# Mutating a minibinder against a putative tRNA/rRNA methyltransferase

The target was a putative tRNA/rRNA methyltransferase from Methylobacteriaceae.

Target sequence: MAGLVGLTNHDNVGGLFRNAAAFGADGVLLDPATCDPLYRKAIRVSAGAALTVPFARLDAEAMLGFAHANALVPLAFSPRGDDVLAELPPLPRTLLLLGTEGPGLSHGLMARIRTVRIPMAAGFDSLNVATAGALALHHLAMQRPSCGHATIRGNCPAPAAGRD

Starting binder: GPPPSASPETQRKIERFVRDFRRFVRLFRLIGVPREEIIRQLKEFFKARFDVPPDDDSNPNMLYAVSLVRRRNGL

In silico complex, binder last:
């Protein structure tokens, strides 16, 4: 699962839906400030994934409640995150939170959950959020032993329509 | 009962849409979205996918798809 918080650029939201489809995420949660994935530009950038990957709106606090109720490990992507993405142990199920600092992922929220970073070359500290989401979703999917061959299929097992 | 689709191809597209929307219904239920809001979202997704005008609430294929989703998901 991915959780989008305070993302107002349709290119980034569309790209994240495309990444969610490509790497078999079960769905996407969006806070009220995140732009509409059904906007025409977001649908195009997503290659249609905004029409097929299930999504719903929840504020960030409700996303954490959802994660706890559904046994998802919440992870916040941050350039200053405590853990390195590549060094994470295998995690069974995750909710990857992506957003901008300030109106997105607040310090109070990040202090309560595990934070993850992607190390960059010295002196560089900026990565596009859709690119960061792709790297993280791919890594988390490939790291799971039970989802290795089923990274794309195992994340969409329930609906018979997925087998057409 | 629900009206028949105009063509077999249209019926297949509606069946795929109804199957795909089961994943949305599952997510909405886990979150606790009220039934009436699930139906509203269903109509919006149908309109986006089948190019139905936003203010057309009487499209026969949409009402048919809504009836299938409601029956098959207990809404």
């Amino acid at each position: 699962m991915a959780g989008l918080v305070g993302l107002t650029n349709h290119d980034n939201v569309g790209g994240l839906f495309r990444n969610a489809a490509a790497f078999g995420a079960d769905g996407v949660l969006l806070d009220p400030a995140t732009c509409d994935p059904l906007y025409r530009k977001a649908i195009r950038v997503s290659a249609g994934a905004a029409l097929t990957v299930p999504f719903a709106r929840l504020d960030a606090e409700a996303m954490l409640g959802f994660a706890h109720a559904n046994a998802l490990v919440p992870l916040a992507f941050s350039p200053r995150g405590d853990d390195v993405l590549a060094e994470l142990p295998p995690l069974p199920r995750t909710l990857l939170l992506l957003g901008t600092e300030g109106p997105g992922l607040s310090h109070g929220l990040m202090a309560r959950i595990r934070t993850v970073r992607i190390p960059m070359a010295a002196g560089f500290d900026s990565l596009n959020v859709a690119t960061a989401g792709a790297l993280a979703l791919h890594h988390l999917a490939m790291q799971r032993p039970s989802c290795g061959h089923a990274t794309i299929r195992g994340n969409c097992p329930a609906p018979a329509a997925g087998r057409d | 009962g629900p009206p028949p689709s105009a063509s077999p191809e249209t019926q297949r597209k509606i069946e795929r849409f109804v199957r795909d929307f089961r994943r949305f219904v599952r997510l909405f239920r886990l979150i606790g979205v009220p039934r009436e809001e699930i139906i509203r979202q269903l109509k919006e997704f149908f309109k986006a996918r089948f190019d139905v005008p936003p203010d057309d609430d009487s499209n026969p294929n949409m009402l048919y798809a809504v009836s299938l989703v409601r029956r098959r998901n207990g809404l």

All structures here were computed rather than measured, so read every effect on binding as a prediction too.

## F24M

F24M: predicted binding deteriorated sharply versus the starting design, the initial incumbent. F24, in the binder's first helix, had rested against a continuous stretch of the target made of T52, V53, P54 and F55. With methionine there, the binder could not be placed on the target with confidence. Methionine is also hydrophobic, so greasiness alone was apparently not enough, but there were no reliable new contacts to show what went amiss.

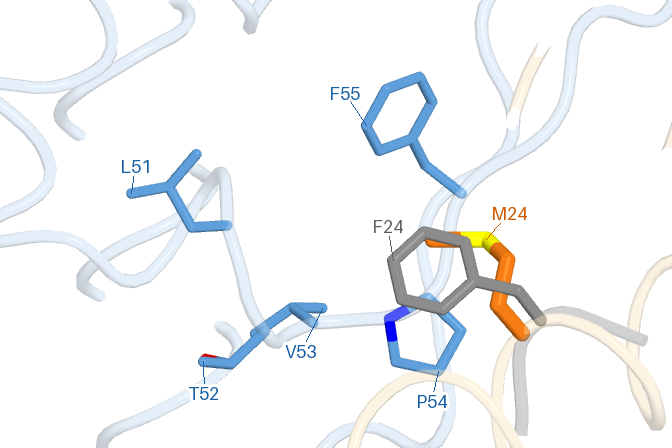
F24M, with the old side chain in gray, the new one in orange, and target residues L51 through F55 in blue. These views use one predicted model apiece and draw its polar contacts as dashes; the text counts only contacts that most of the models share.

## L27K

With L27K in place, the binder was predicted to fall far short of the incumbent. L27, a turn further along helix 1, had nestled against target P54, F55, A56 and F66. The lysine variant gave no trustworthy bound structure. Burying a charge against such a nonpolar surface is costly, which probably contributed.

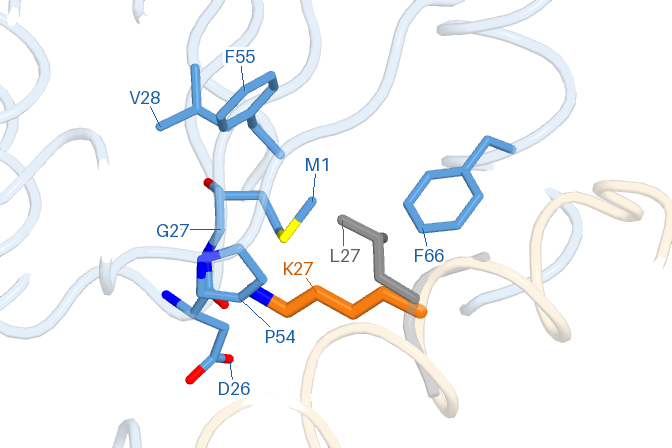
L27K laid onto the earlier design's pose, with target residues including P54, F55 and F66.

## R19P

Model output for R19P: essentially unaltered binding to the target. Neither arginine nor proline made a lasting contact from this helix 1 position. Elsewhere, binder D51 gained a salt bridge to target R40, while binder L30 lost touch with target F66. Proline usually strains a helix, yet no net cost showed here. The incumbent kept R19.

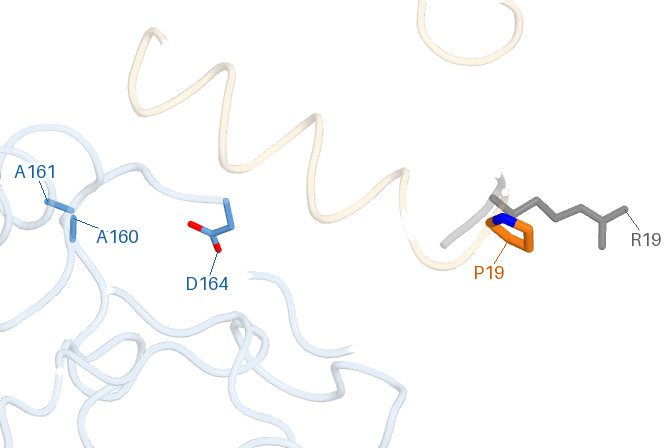
R19P, shown with target A160, A161 and D164.

## I31L

I31L: predicted binding held steady versus the incumbent. Both isomers reached target L58 and F66 from helix 1, although binder L27 lost its contact with target A56 in the variant. Moving the branch point while keeping the same bulk seemed to matter little, and the mutation was not carried forward.

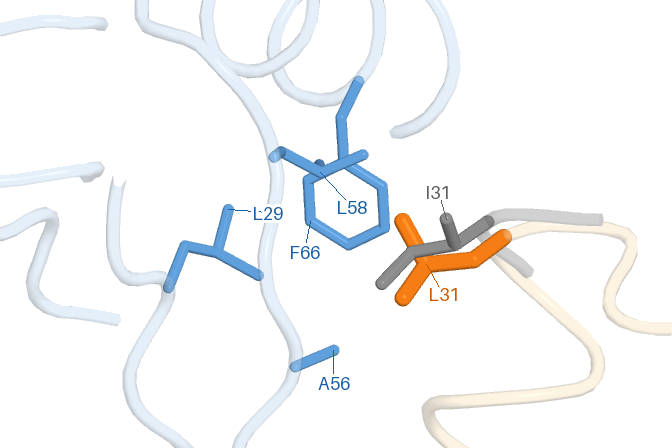
I31L beside target L29, A56, L58 and F66.

## N59D

With N59D in place, the binder appeared to match the incumbent in predicted binding. Position 59 lay in a binder loop, and neither residue engaged the target consistently. The added negative charge presumably had nothing nearby on the target to attract or repel. N59 stayed.

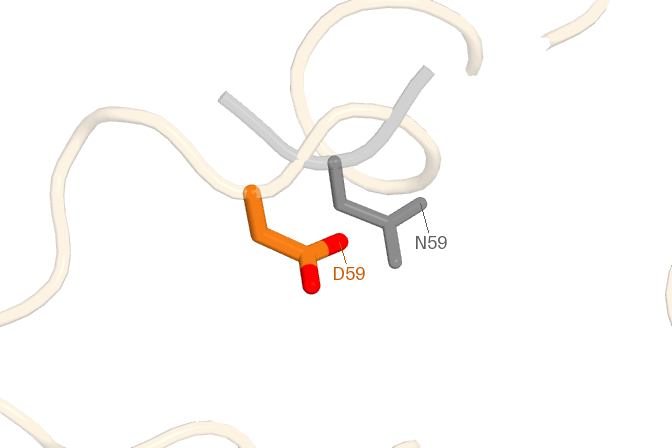
N59D, with no target residue close enough to be drawn.

## E44R

Model output for E44R: greatly improved binding to the target. E44, in the binder's second helix, had lacked a stable partner. Arginine formed a salt bridge with target D36 and also leaned against target L38, both loop residues. Binder F24 meanwhile lost its contact with target F55.

Arginine suits a site with an acid beside a hydrophobic residue, because its positive tip can pair with the carboxylate while its long stem covers nonpolar surface. Removing a negative charge near target D36 may have helped as well. This variant became the incumbent.

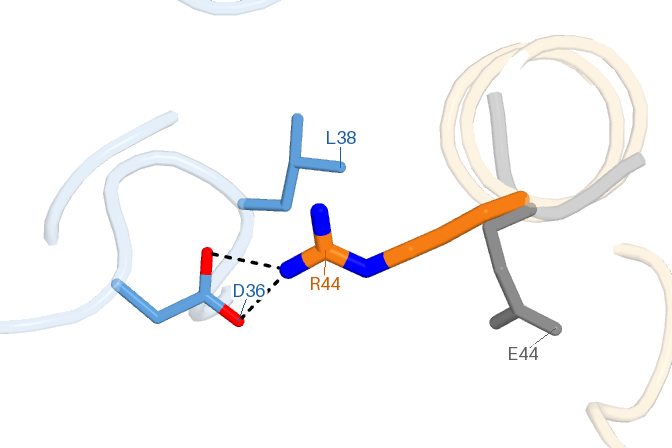
E44R next to target D36 and L38.

## R49D

R49D: computed binding dropped steeply versus the new incumbent. R49, in helix 2, had touched target L51, and aspartate did too. Binder F24 even gained contacts with target L51 and F55, so the contacts did not explain the loss. One possibility is that the short aspartate held its charge too near the leucine, whereas arginine could offer a hydrocarbon stem.

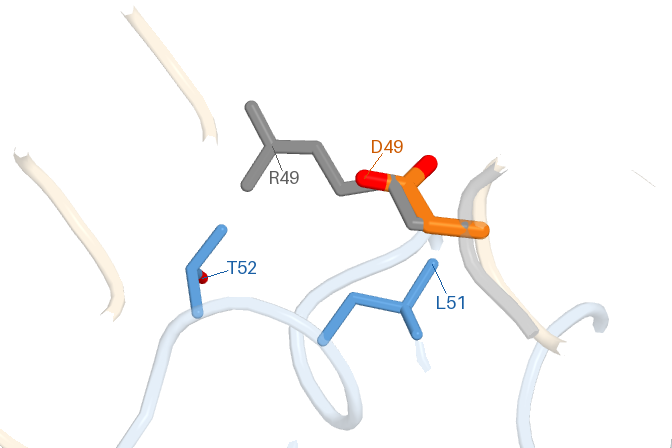
R49D alongside target L51 and T52.

## I31V

With I31V in place, the binder was predicted to outbind the incumbent. Valine kept isoleucine's contacts with target L58 and F66 and added target A56, a strand residue. Since a smaller side chain reached a new partner, trimming a carbon may have let this part of helix 1 settle more snugly. I31V joined E44R in the incumbent.

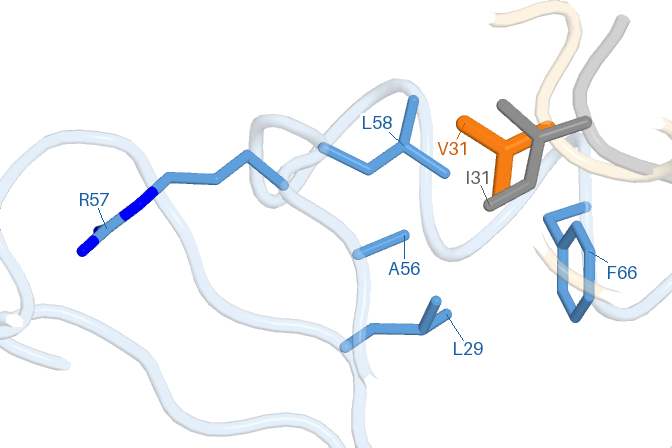
I31V among target L29, A56, R57, L58 and F66.

## F24L

Model output for F24L: severely impaired binding to the target. In the incumbent, binder F24 lay across target T52, V53 and P54, while leucine reached only P54. Losing the ring's broad coverage may have played a part, though this variant alone could not establish that. F24 was retained.

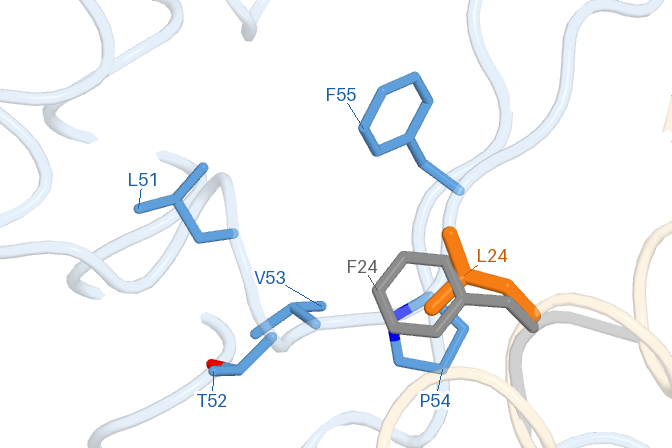
F24L facing target L51, T52, V53, P54 and F55.

## R44H

R44H: modelled binding weakened versus the incumbent. Histidine still touched target L38, but the salt bridge to target D36 was gone. Binder A48 also picked up target L38, and binder V31 lost target A56. Histidine is shorter than arginine and mostly uncharged at neutral pH, so the result suggested that the charge pair supplied part of arginine's benefit. R44 stayed.

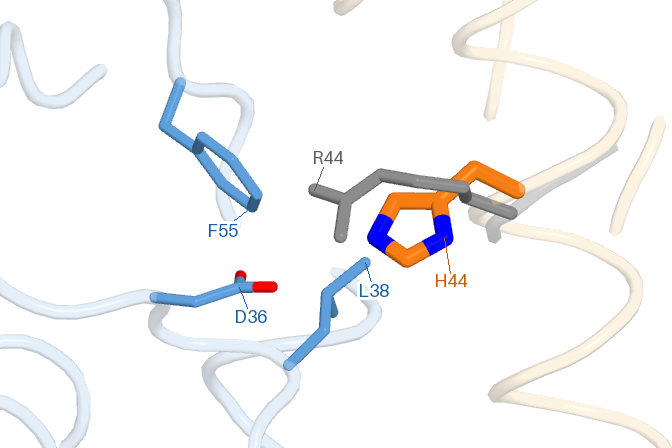
R44H with target D36, L38 and F55.

## V31A

With V31A in place, the binder looked about level with the incumbent in the predictions. Alanine kept target L58 but no longer reached A56 or F66. That those contacts could go at so little cost argued against crediting A56 alone for valine's earlier gain. Position 31 seemed to favor a side chain smaller than isoleucine or leucine. The incumbent kept valine.

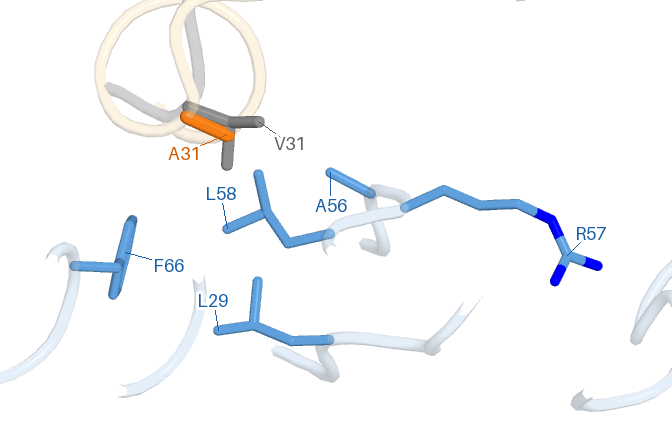
V31A near target residues including A56, L58 and F66.

## L27I

Model output for L27I: much poorer binding to the target. Binder L27 had spanned target P54, F55, A56 and F66, and isoleucine held on to P54 alone. A new contact between binder A48 and target L38 did not make up for it. Size and hydrophobicity were nearly unchanged, which pointed to shape: isoleucine branches next to the backbone, while leucine carries its fork further out.

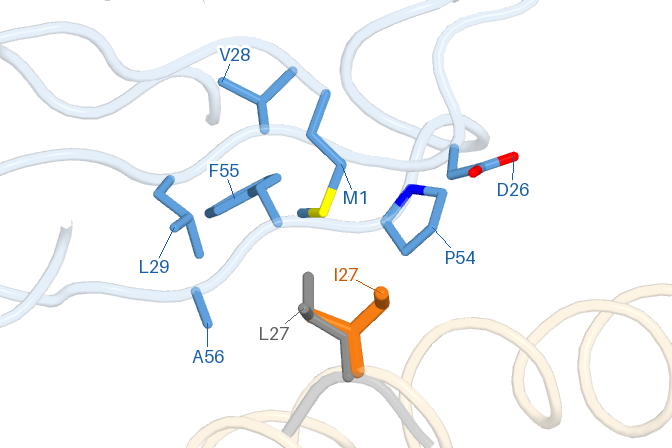
L27I with target residues including V28, P54, F55 and A56.

## F24P

F24P: predicted binding stayed roughly even with the incumbent. Proline gave up target T52 and V53 and kept only P54, just as leucine had, yet leucine had fared far worse. The contacts did not account for the difference, and lost coverage could not be the whole story at position 24. Given proline's tendency to disrupt helices, I would treat this tolerance cautiously. The mutation was not adopted.

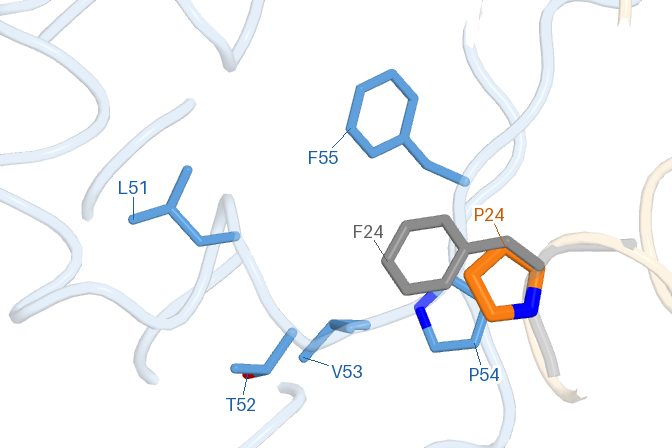
F24P beside the target stretch from L51 to F55.

## D51E

With D51E in place, the binder was expected to bind about as well as the incumbent. Neither acid held a persistent target contact from this binder loop in this comparison. The extra methylene kept the charge and apparently brought no useful reach, so D51 remained.

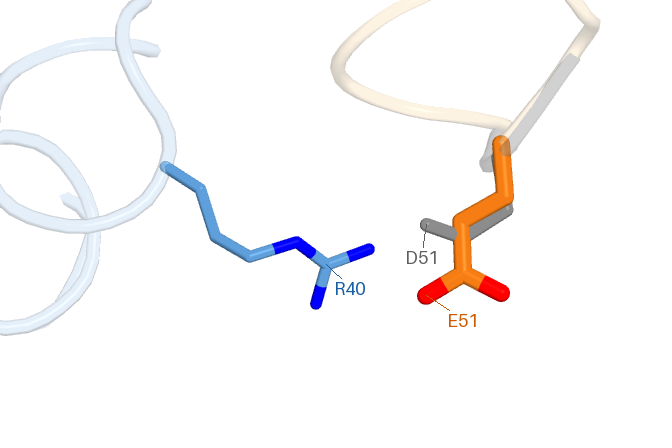
D51E, shown with target R40.

## R23M

Model output for R23M: heavily impaired binding to the target. In the incumbent, R23 of helix 1 lay against target P54 and hydrogen-bonded to the backbone of target D26; in the starting design, its backbone partner had been target T52. The methionine variant had no dependable placement. Methionine can mimic arginine's stem but not its charged, hydrogen-bonding tip, which may be what the site needed.

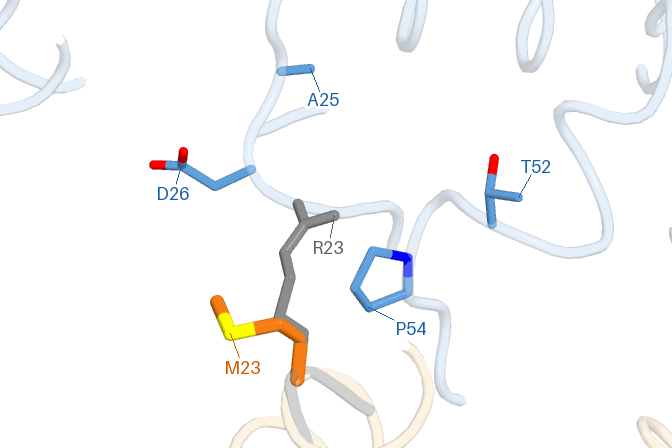
R23M superimposed on the earlier design's pose, with target A25, D26, T52 and P54.

## L27V

L27V: computed binding fell far below that of the incumbent. Like isoleucine, valine kept target P54 and lost F55, A56 and F66. Both residues branch at the beta carbon, which strengthened the inference that this site needed leucine's reach and shape. The side chain that had helped at binder position 31 was thus a poor fit just one helical turn away.

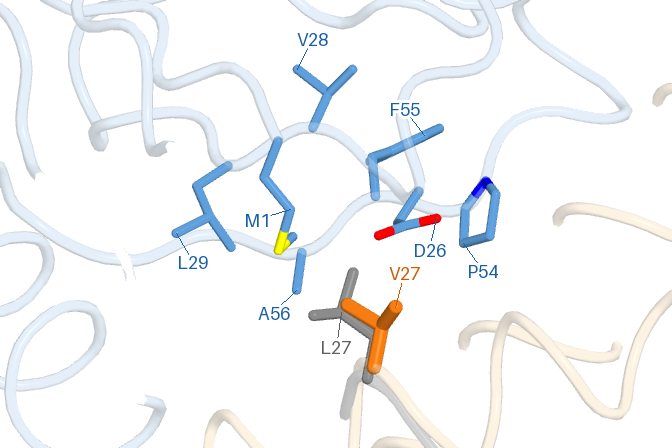
L27V near target residues including V28, P54, F55 and A56.

## R23W

With R23W in place, the binder was predicted to underperform the incumbent by a wide margin. No convincing complex emerged, so nothing could be seen to replace arginine's contacts with target P54 and the D26 backbone. Tryptophan can stack on proline and donate a hydrogen bond, but its rigid, neutral ring probably could not stand in for a flexible cation. R23 was kept.

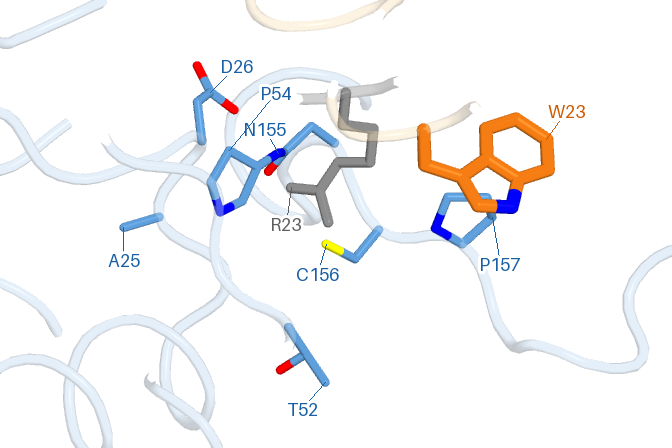
R23W with target residues including A25, D26, T52 and P54.

## F45H

Model output for F45H: improved binding to the target. From helix 2, histidine met target L38 and F55, as phenylalanine had. The differences lay elsewhere: binder F24 regained target F55, binder A48 reached target L38, and binder D51 formed a salt bridge with target R40, while binder V31 lost target A56.

The smaller, more polar ring may have allowed a subtle reseating of the binder. Each gained contact had also appeared in a variant that did not improve, so none could take the credit alone. F45H was carried forward.

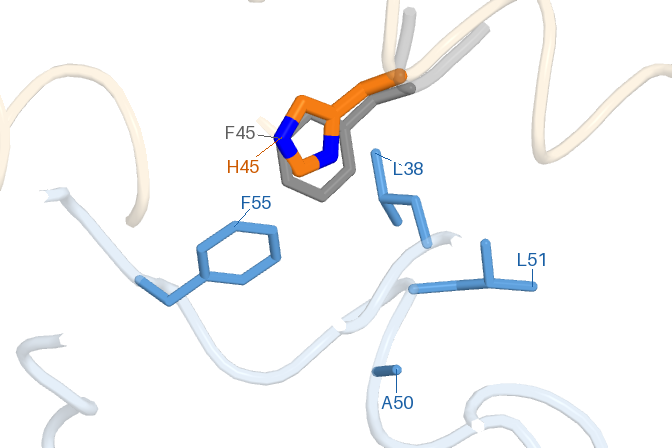
F45H among target L38, A50, L51 and F55.

## The final design: I31V, E44R and F45H

The best design overall combined I31V, E44R and F45H. Its predicted binding was far better than the start's, and its interface was modelled with confidence.

Final binder: GPPPSASPETQRKIERFVRDFRRFVRLFRLVGVPREEIIRQLKRHFKARFDVPPDDDSNPNMLYAVSLVRRRNGL

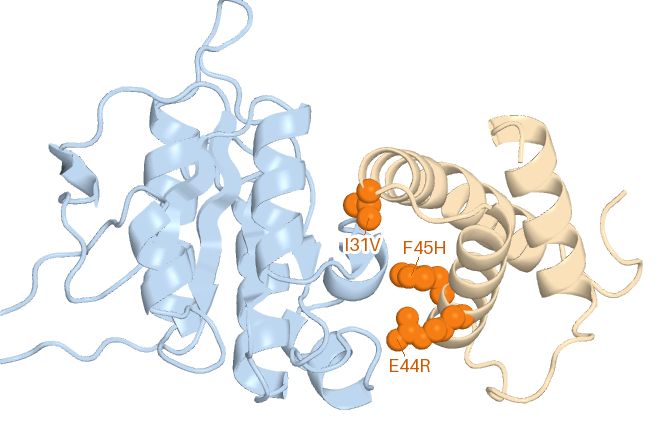
The whole final complex, with the target in pale blue, the binder in pale orange, and the side chains that differ from the start as orange spheres.

## What this target wants from a binder

The predictions favored a closely fitted hydrophobic face on helix 1, covering target T52 through A56 along with L58 and F66. Binder position 27 needed leucine, with lysine and the beta-branched isoleucine and valine all costly. Position 23 favored arginine over methionine or tryptophan, although its backbone hydrogen bond was absent from the final model. Phenylalanine was the safest choice at 24, where methionine and leucine fared badly and proline's tolerance went unexplained. Position 31 preferred something small, valine or alanine. Binder F28 and L30 also touched this surface but were never varied.

On helix 2, the predictions favored arginine at 44, pairing with target D36 and resting on L38, and histidine over phenylalanine at 45, against target L38 and F55. They argued against glutamate or histidine at 44 and aspartate at 49. The mutations tried at binder positions 19, 51 and 59 made little predicted difference.